A surface built from alanine, glycine, proline and scattered greasy side chains gives a binder little charge to pair with. That was the chemical problem at this site on the copper chaperone PCu(A)C from Actibacterium mucosum: mostly nonpolar strands and loops, with a few polar side chains and backbone groups available for hydrogen bonds. All structures and binding effects described here were predicted by computer, and none is an experimental result.

The target sequence, possibly one domain of the protein: MALAGFWALPLWAHDGHAVGTVEVEVMRAQAAGSQVDLILLLSNQGGTPVTLLALSTPGTATQVFGLPVSIPPSGVEVVTAELRFDGAVPGIFAVLLNFGADGVGPVTITPDKARQEIDNE

The starting design, an 85-residue minibinder: SGFYEAAKEIADEILEIALEAEDNNIPVDLDNIFAVLYELLKQMGFSNEEIEKVFDDEIDYLEEKGYDEEADYLAEKLDEYLAAQ

Structure prediction before any mutation:
Amino acid sequence: MALAGFWALPLWAHDGHAVGTVEVEVMRAQAAGSQVDLILLLSNQGGTPVTLLALSTPGTATQVFGLPVSIPPSGVEVVTAELRFDGAVPGIFAVLLNFGADGVGPVTITPDKARQEIDNE
Amino acid sequence: SGFYEAAKEIADEILEIALEAEDNNIPVDLDNIFAVLYELLKQMGFSNEEIEKVFDDEIDYLEEKGYDEEADYLAEKLDEYLAAQ
Repeated sequence: MALAGFWALPLWAHDGHAVGTVEVEVMRAQAAGSQVDLILLLSNQGGTPVTLLALSTPGTATQVFGLPVSIPPSGVEVVTAELRFDGAVPGIFAVLLNFGADGVGPVTITPDKARQEIDNE
Repeated sequence: SGFYEAAKEIADEILEIALEAEDNNIPVDLDNIFAVLYELLKQMGFSNEEIEKVFDDEIDYLEEKGYDEEADYLAEKLDEYLAAQ
């Protein structure tokens, strides 16, 4: 890929996001009450290893399983996280992925909201 | 200049996704989205003046697209972020 990659950053709305050389795909985002269960697919498109150091969003308590997550060149890793909001889960929000020196960037999340069938409490 | 261009492209993409969700009657947490954008720019090493410039461009973008309420709210949040540091 040419060095003009940042100029050619894909604007596809097909669930593709990029943070530096890492393509991020939201494989699952399930909302239940005030919590979102998140599964991300991280694909390192670069020639050097990258490491996910943090996944967070302002105003939430976030638990990410297996941090730090190292992704070898041309490698793929799956990251699982639980996000707890102080109130109701919004219909769309963003999380910030921090790869340290390899960059930082947001990922937009649209959680599945197939809940509230429990009991109209 | 390239650093700014990359940040602007990311901000445009996030806002575009959020606006599409609103068009589909999905409630959008603009407080979260704007806070994430602010935090992103801070982590990229932008000064307050550079952050203001990016947000001003996004405010203009929102106004041009007819999202005046969102643009006004972004302007309000920018003021809050810059004042709070």

The binder's first helix laid I10 and I14 against target P106, and the following loop ran past target P90, G91 and I92. Its second helix, from N32 to Q43, crossed the target's strands. A script chose the mutations, and each variant was built on and compared with the working design, the best one up to that point.

## Position 32

Changing N to F at position 32 was expected to reduce affinity sharply. In the binder's second helix, N32 had hydrogen-bonded to target T57 and the backbone of target A94. With phenylalanine, no reliable bound arrangement emerged. A large, rigid ring may have been hard to accommodate so close to the target's backbone. The starting design stayed in place.

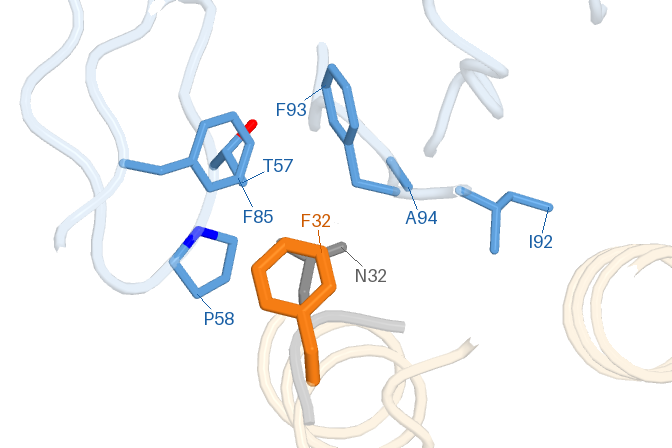
N to F at position 32 near target T57, F93 and A94, with the old side chain in gray, the new one in orange and target residues in blue. Dashes in these pictures mark polar contacts in a single prediction; the text goes by what most predictions agree on, which may be fewer bonds.

## Positions 9 and 44

This variant combined E to Y at position 9 with M to F at position 44. A large loss of affinity was expected, and both were dropped. Binder E9, in the first helix, had only grazed target L11, while M44, in the second, had grazed target V104. The variant could not be placed with confidence, and such faint original contacts did not reveal which ring was responsible.

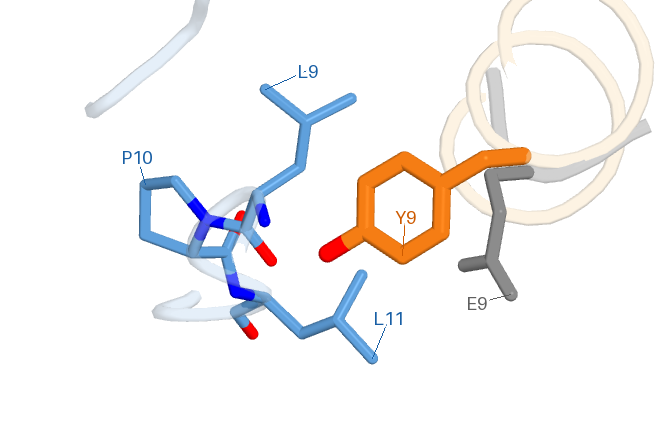
E to Y at position 9, overlaid on the earlier design's pose, with target L9, P10 and L11.

## Positions 17 and 44

Together, I to A at position 17 and M to Y at position 44 were expected to reduce affinity greatly. The first-helix residue I17 had lightly touched target I92 and T108, and alanine removed most of that side chain. The model found no dependable complex, so neither mutation was kept. An aromatic at binder position 44 had now featured in two setbacks, though never alone.

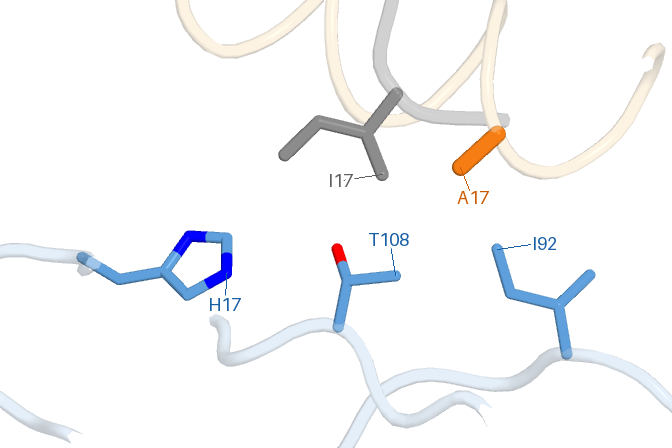
I to A at position 17, with target H17, I92 and T108.

## Positions 26 and 28

Next came I to T at position 26 and V to I at position 28, a pair expected to lower affinity substantially. In the binder's loop, I26 had rested on target G91 and V28 on target I92. They flanked binder P27, whose backbone hydrogen-bonded to those same target residues. Added polarity or added bulk could have disturbed this close approach, but the variant's placement was too uncertain to tell. It was discarded.

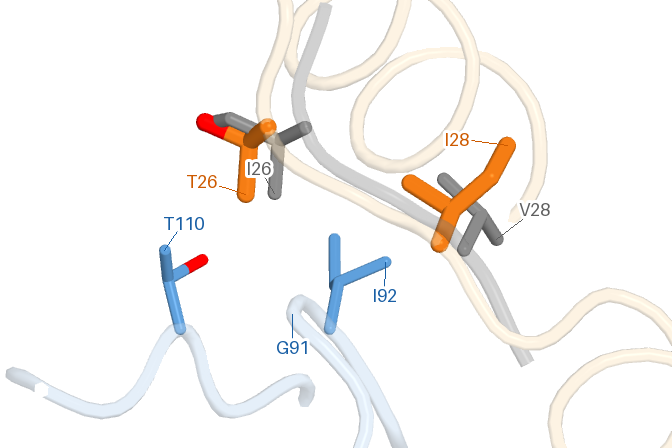
I to T at position 26 and V to I at position 28, with target G91, I92 and T110.

## Position 18

A steep fall in affinity was expected from A to K at position 18. Binder A18, in the first helix, had no persistent target contact to lose, yet the variant gave no trustworthy complex. The contacts did not explain this, although a long, charged side chain might have upset the binder's own packing. Alanine stayed.

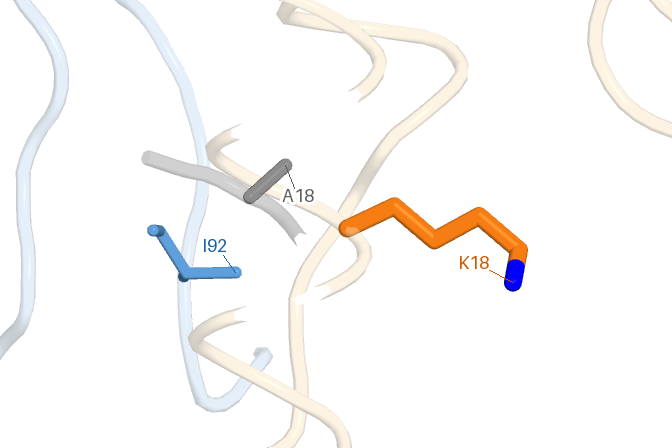
A to K at position 18, superimposed on the earlier design's pose, near target I92.

## Positions 39 and 43

The mutations E to D at position 39 and Q to K at position 43 were jointly expected to reduce affinity by a wide margin. Along the second helix, binder E39 had leaned on target L96, while Q43 had touched target V104 and hydrogen-bonded to target N98. No convincing binding mode remained. Aspartate's shorter reach or lysine's charge beside a nonpolar patch could have been the cause, and both were set aside.

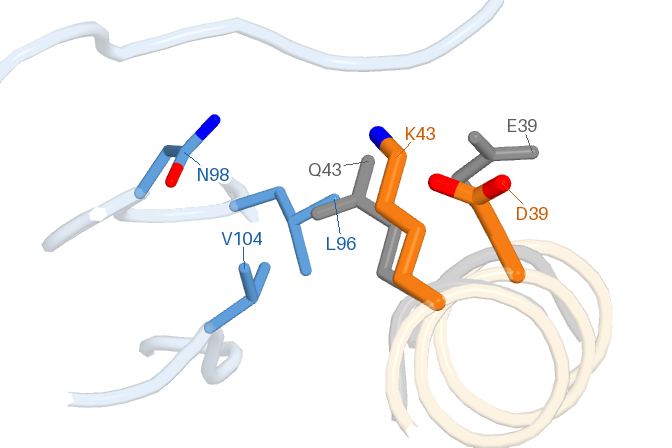
E to D at position 39 and Q to K at position 43, with target L96, N98 and V104.

## Position 36

On its own, V to A at position 36 was expected to cut affinity severely. Binder V36 sat in the middle of the second helix, against target P58, A94 and L96. With alanine, the model could not settle on a complex, probably because a lone methyl group left this central nonpolar space underfilled. Valine was retained.

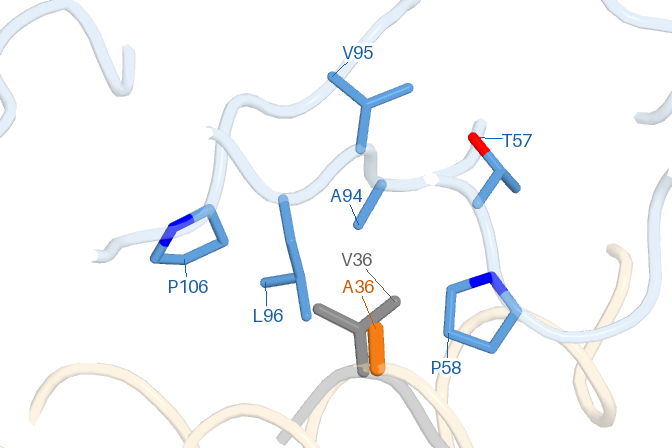
V to A at position 36, with target P58, A94 and L96 among the surrounding residues.

## Position 40

Replacing L with F at position 40 was expected to enhance affinity. In the second helix, leucine had lain against target L96, V104 and P106. Phenylalanine kept these contacts and added target G105, while binder I14 picked up target T108. Glycine has no side chain, so it probably left room for a flat ring to settle against the strand. This variant became the working design.

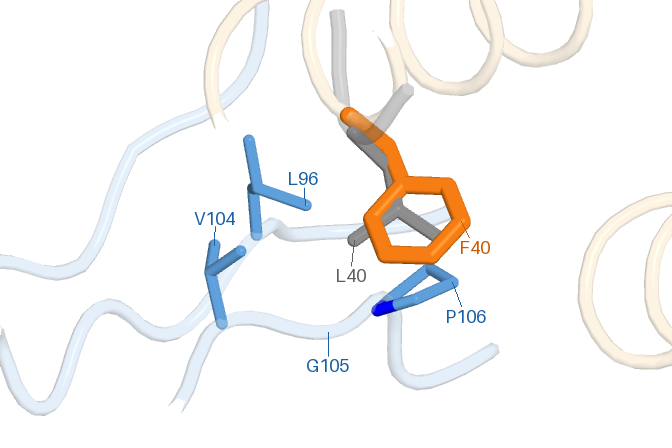
L to F at position 40, with target L96, V104, G105 and P106.

## Positions 32 and 54

With N to Q at position 32 and V to F at position 54, affinity was expected to rise. Binder Q32 kept the hydrogen bond to the backbone of target A94 and the contact with target F93, but now rested against target T57 instead of hydrogen-bonding to it. Position 54, in the binder's third helix, had no lasting target contact before or after.

Elsewhere, binder I17 gained contact with target I92, and binder P27 lost its backbone hydrogen bond to that residue. Glutamine's flexible reach may have helped, but its effect could not be separated from that of F54. Both were carried forward.

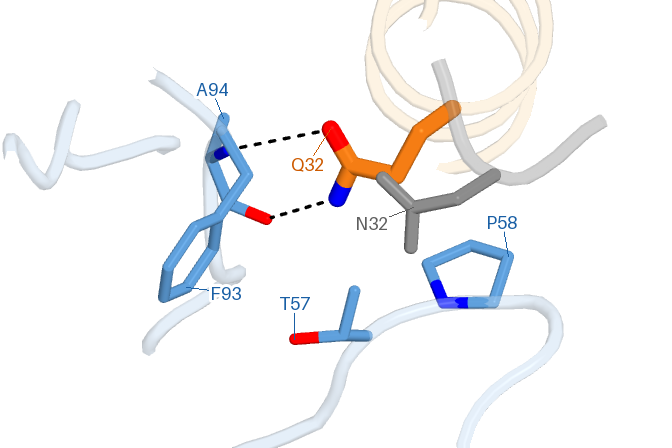
N to Q at position 32, with target T57, P58, F93 and A94.

## Positions 9 and 32

Swapping E to L at position 9 and Q to V at position 32 was expected to leave affinity about the same. Binder L9 reached target W12, where glutamate had made no regular contact. Binder V32 gave up the hydrogen bond to target A94 and only brushed target T57 and F93. A gain may have offset a loss, or the bond may have mattered little, which would point to bulk as phenylalanine's earlier problem. The working design was unchanged.

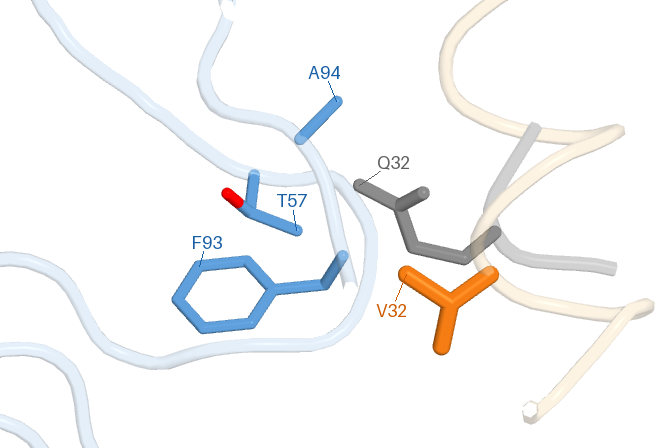
Q to V at position 32, with target T57, F93 and A94.

## Positions 12 and 14

An increase in affinity was expected from D to E at position 12 together with I to L at position 14. In the first helix, position 12 stayed clear of the target in either form. Binder L14 kept target P106 but traded target T108 for A94. Binder M44 also settled onto target V104, while binder D29 lost target P90, and binder Q32 and I33 lost target F93.

Leucine branches farther from the backbone than isoleucine, which may have improved the fit. Both new residues also tend to favor helices more than those they replaced, so neither could take sole credit. The pair joined the working design.

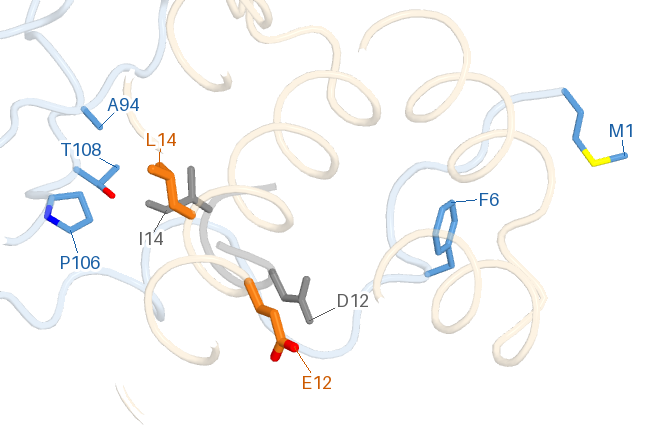
D to E at position 12 and I to L at position 14, with target residues including A94, P106 and T108.

## Positions 20 and 36

Combining E to M at position 20 with V to Y at position 36 was expected to reduce affinity drastically. Binder E20, in the first helix, had lain against target W7, and binder V36 against target P58. The variant had no well-defined place on the target and was dropped. Given the alanine result, position 36 may have needed a medium-sized side chain, although M20 could also have contributed.

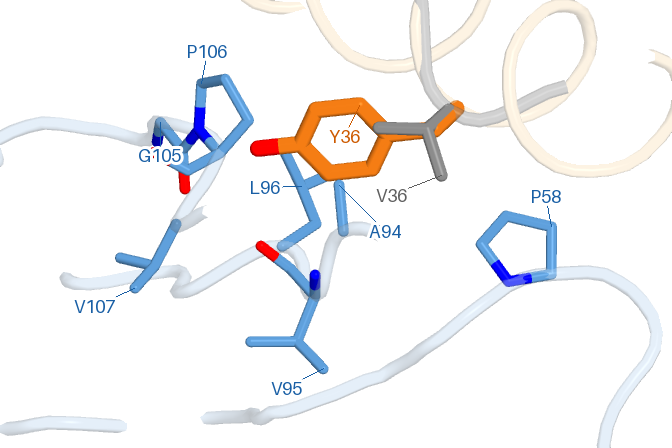
V to Y at position 36, laid over the earlier design's pose, with target residues including P58, A94 and L96.

## Position 26

The single mutation I to F at position 26 was expected to bring a large reduction in affinity. In the binder's loop, the ring kept isoleucine's contact with target G91 and added target W12 and I92. Binder V36 gained target L96, while binder Q43 lost its hydrogen bond to target N98. These shifts did not readily account for the decline, and they showed that touching more of the target need not help. Isoleucine remained.

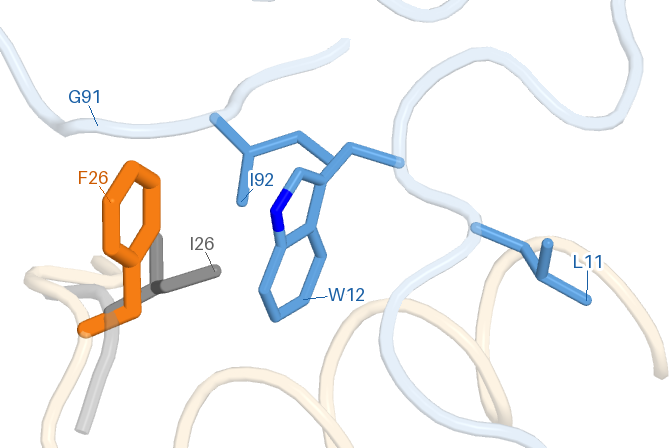
I to F at position 26, with target L11, W12, G91 and I92.

## Position 13

Little change in affinity was expected from E to D at position 13. Neither acid held a contact with the target from this spot in the first helix. Binder P27 regained its backbone hydrogen bond to target I92, and binder V28 packed on that residue, but with no evident benefit. The mutation was not adopted.

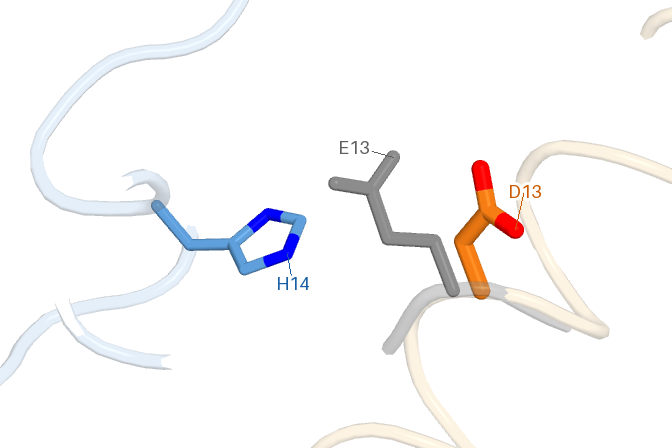
E to D at position 13, near target H14.

## Position 80

For E to A at position 80, affinity was expected to hold roughly steady. This fourth-helix position lay away from the target, which probably explained the indifference. Contacts appeared elsewhere, pairing binder V28, V36 and Y67 with target I92, L96 and L3 respectively, but the working design stayed as it was.

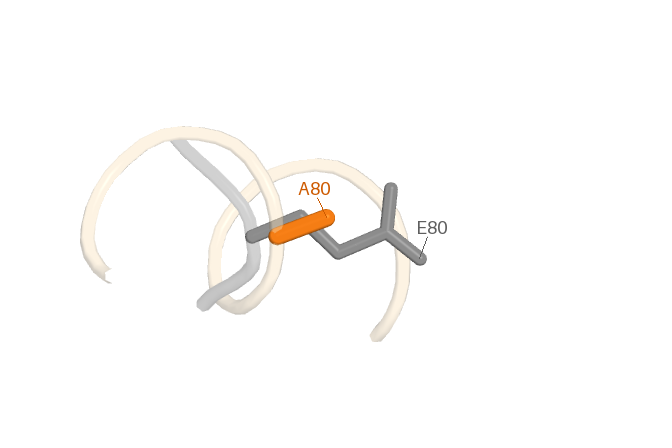
E to A at position 80, with no target residue near enough to be drawn.

## Position 43

Changing Q to I at position 43 was expected to enhance affinity. Near the end of the second helix, isoleucine kept glutamine's contact with target V104 and gave up the hydrogen bond to target N98. Binder I17 gained target T108, binder I33 regained target F93, and binder E39 formed a hydrogen bond to target S56. A nonpolar partner for V104 seemed more valuable than the lost bond, a reading consistent with the earlier lysine variant. The mutation was kept.

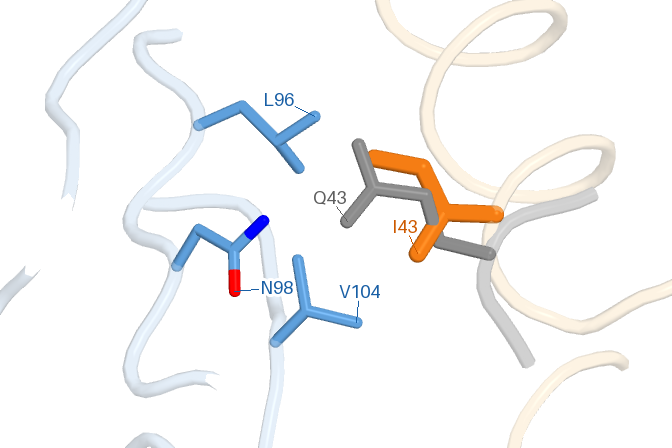
Q to I at position 43, with target L96, N98 and V104.

## What this target wants

That variant was the best overall, with a confidently modelled interface and much higher predicted affinity than the start. It carried E12, L14, Q32, F40, I43 and F54.

The final sequence: SGFYEAAKEIAEELLEIALEAEDNNIPVDLDQIFAVLYEFLKIMGFSNEEIEKFFDDEIDYLEEKGYDEEADYLAEKLDEYLAAQ

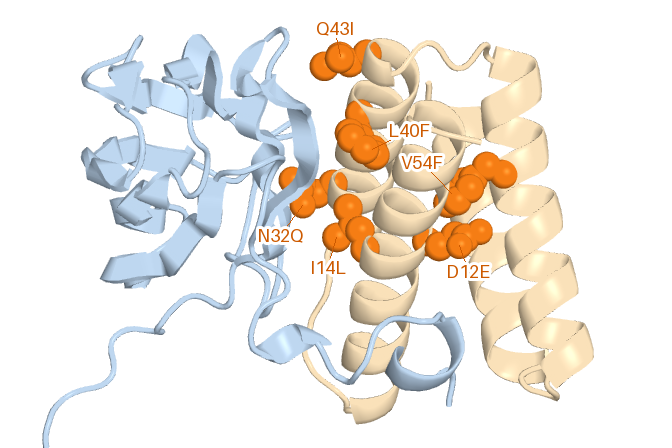
The whole final complex, with the target in pale blue, the binder in pale orange and side chains that differ from the start as orange spheres.

The predictions favored a closely fitted nonpolar face on the binder's second helix. The clearest choices, each tested alone, were phenylalanine at 40 over target L96, V104, G105 and P106, isoleucine at 43 against target V104, and valine rather than alanine at 36 against target P58 and A94. Binder I33, A35 and M44 extended that face, and the first helix added the aliphatic I10, L14 and I17 along target P106, A94 and T108.

Polar groups complemented this packing in the final model. Binder Q32 hydrogen-bonded to the backbone of target P58 and A94, and binder E39 to target S56. The binder's loop kept I26 and the backbone of P27 against target G91, with D29 on target P90, while third-helix Y61 touched target F6.

The predictions argued against phenylalanine at binder positions 26 and 32, lysine at 18 and alanine at 36. Aromatics at 9, 36 and 44, alanine at 17, methionine at 20, threonine at 26, isoleucine at 28, aspartate at 39 and lysine at 43 were also suspect, though tested only in pairs. Overall, the models favored nonpolar side chains sized to each spot, with added bulk paying off most clearly over target G105.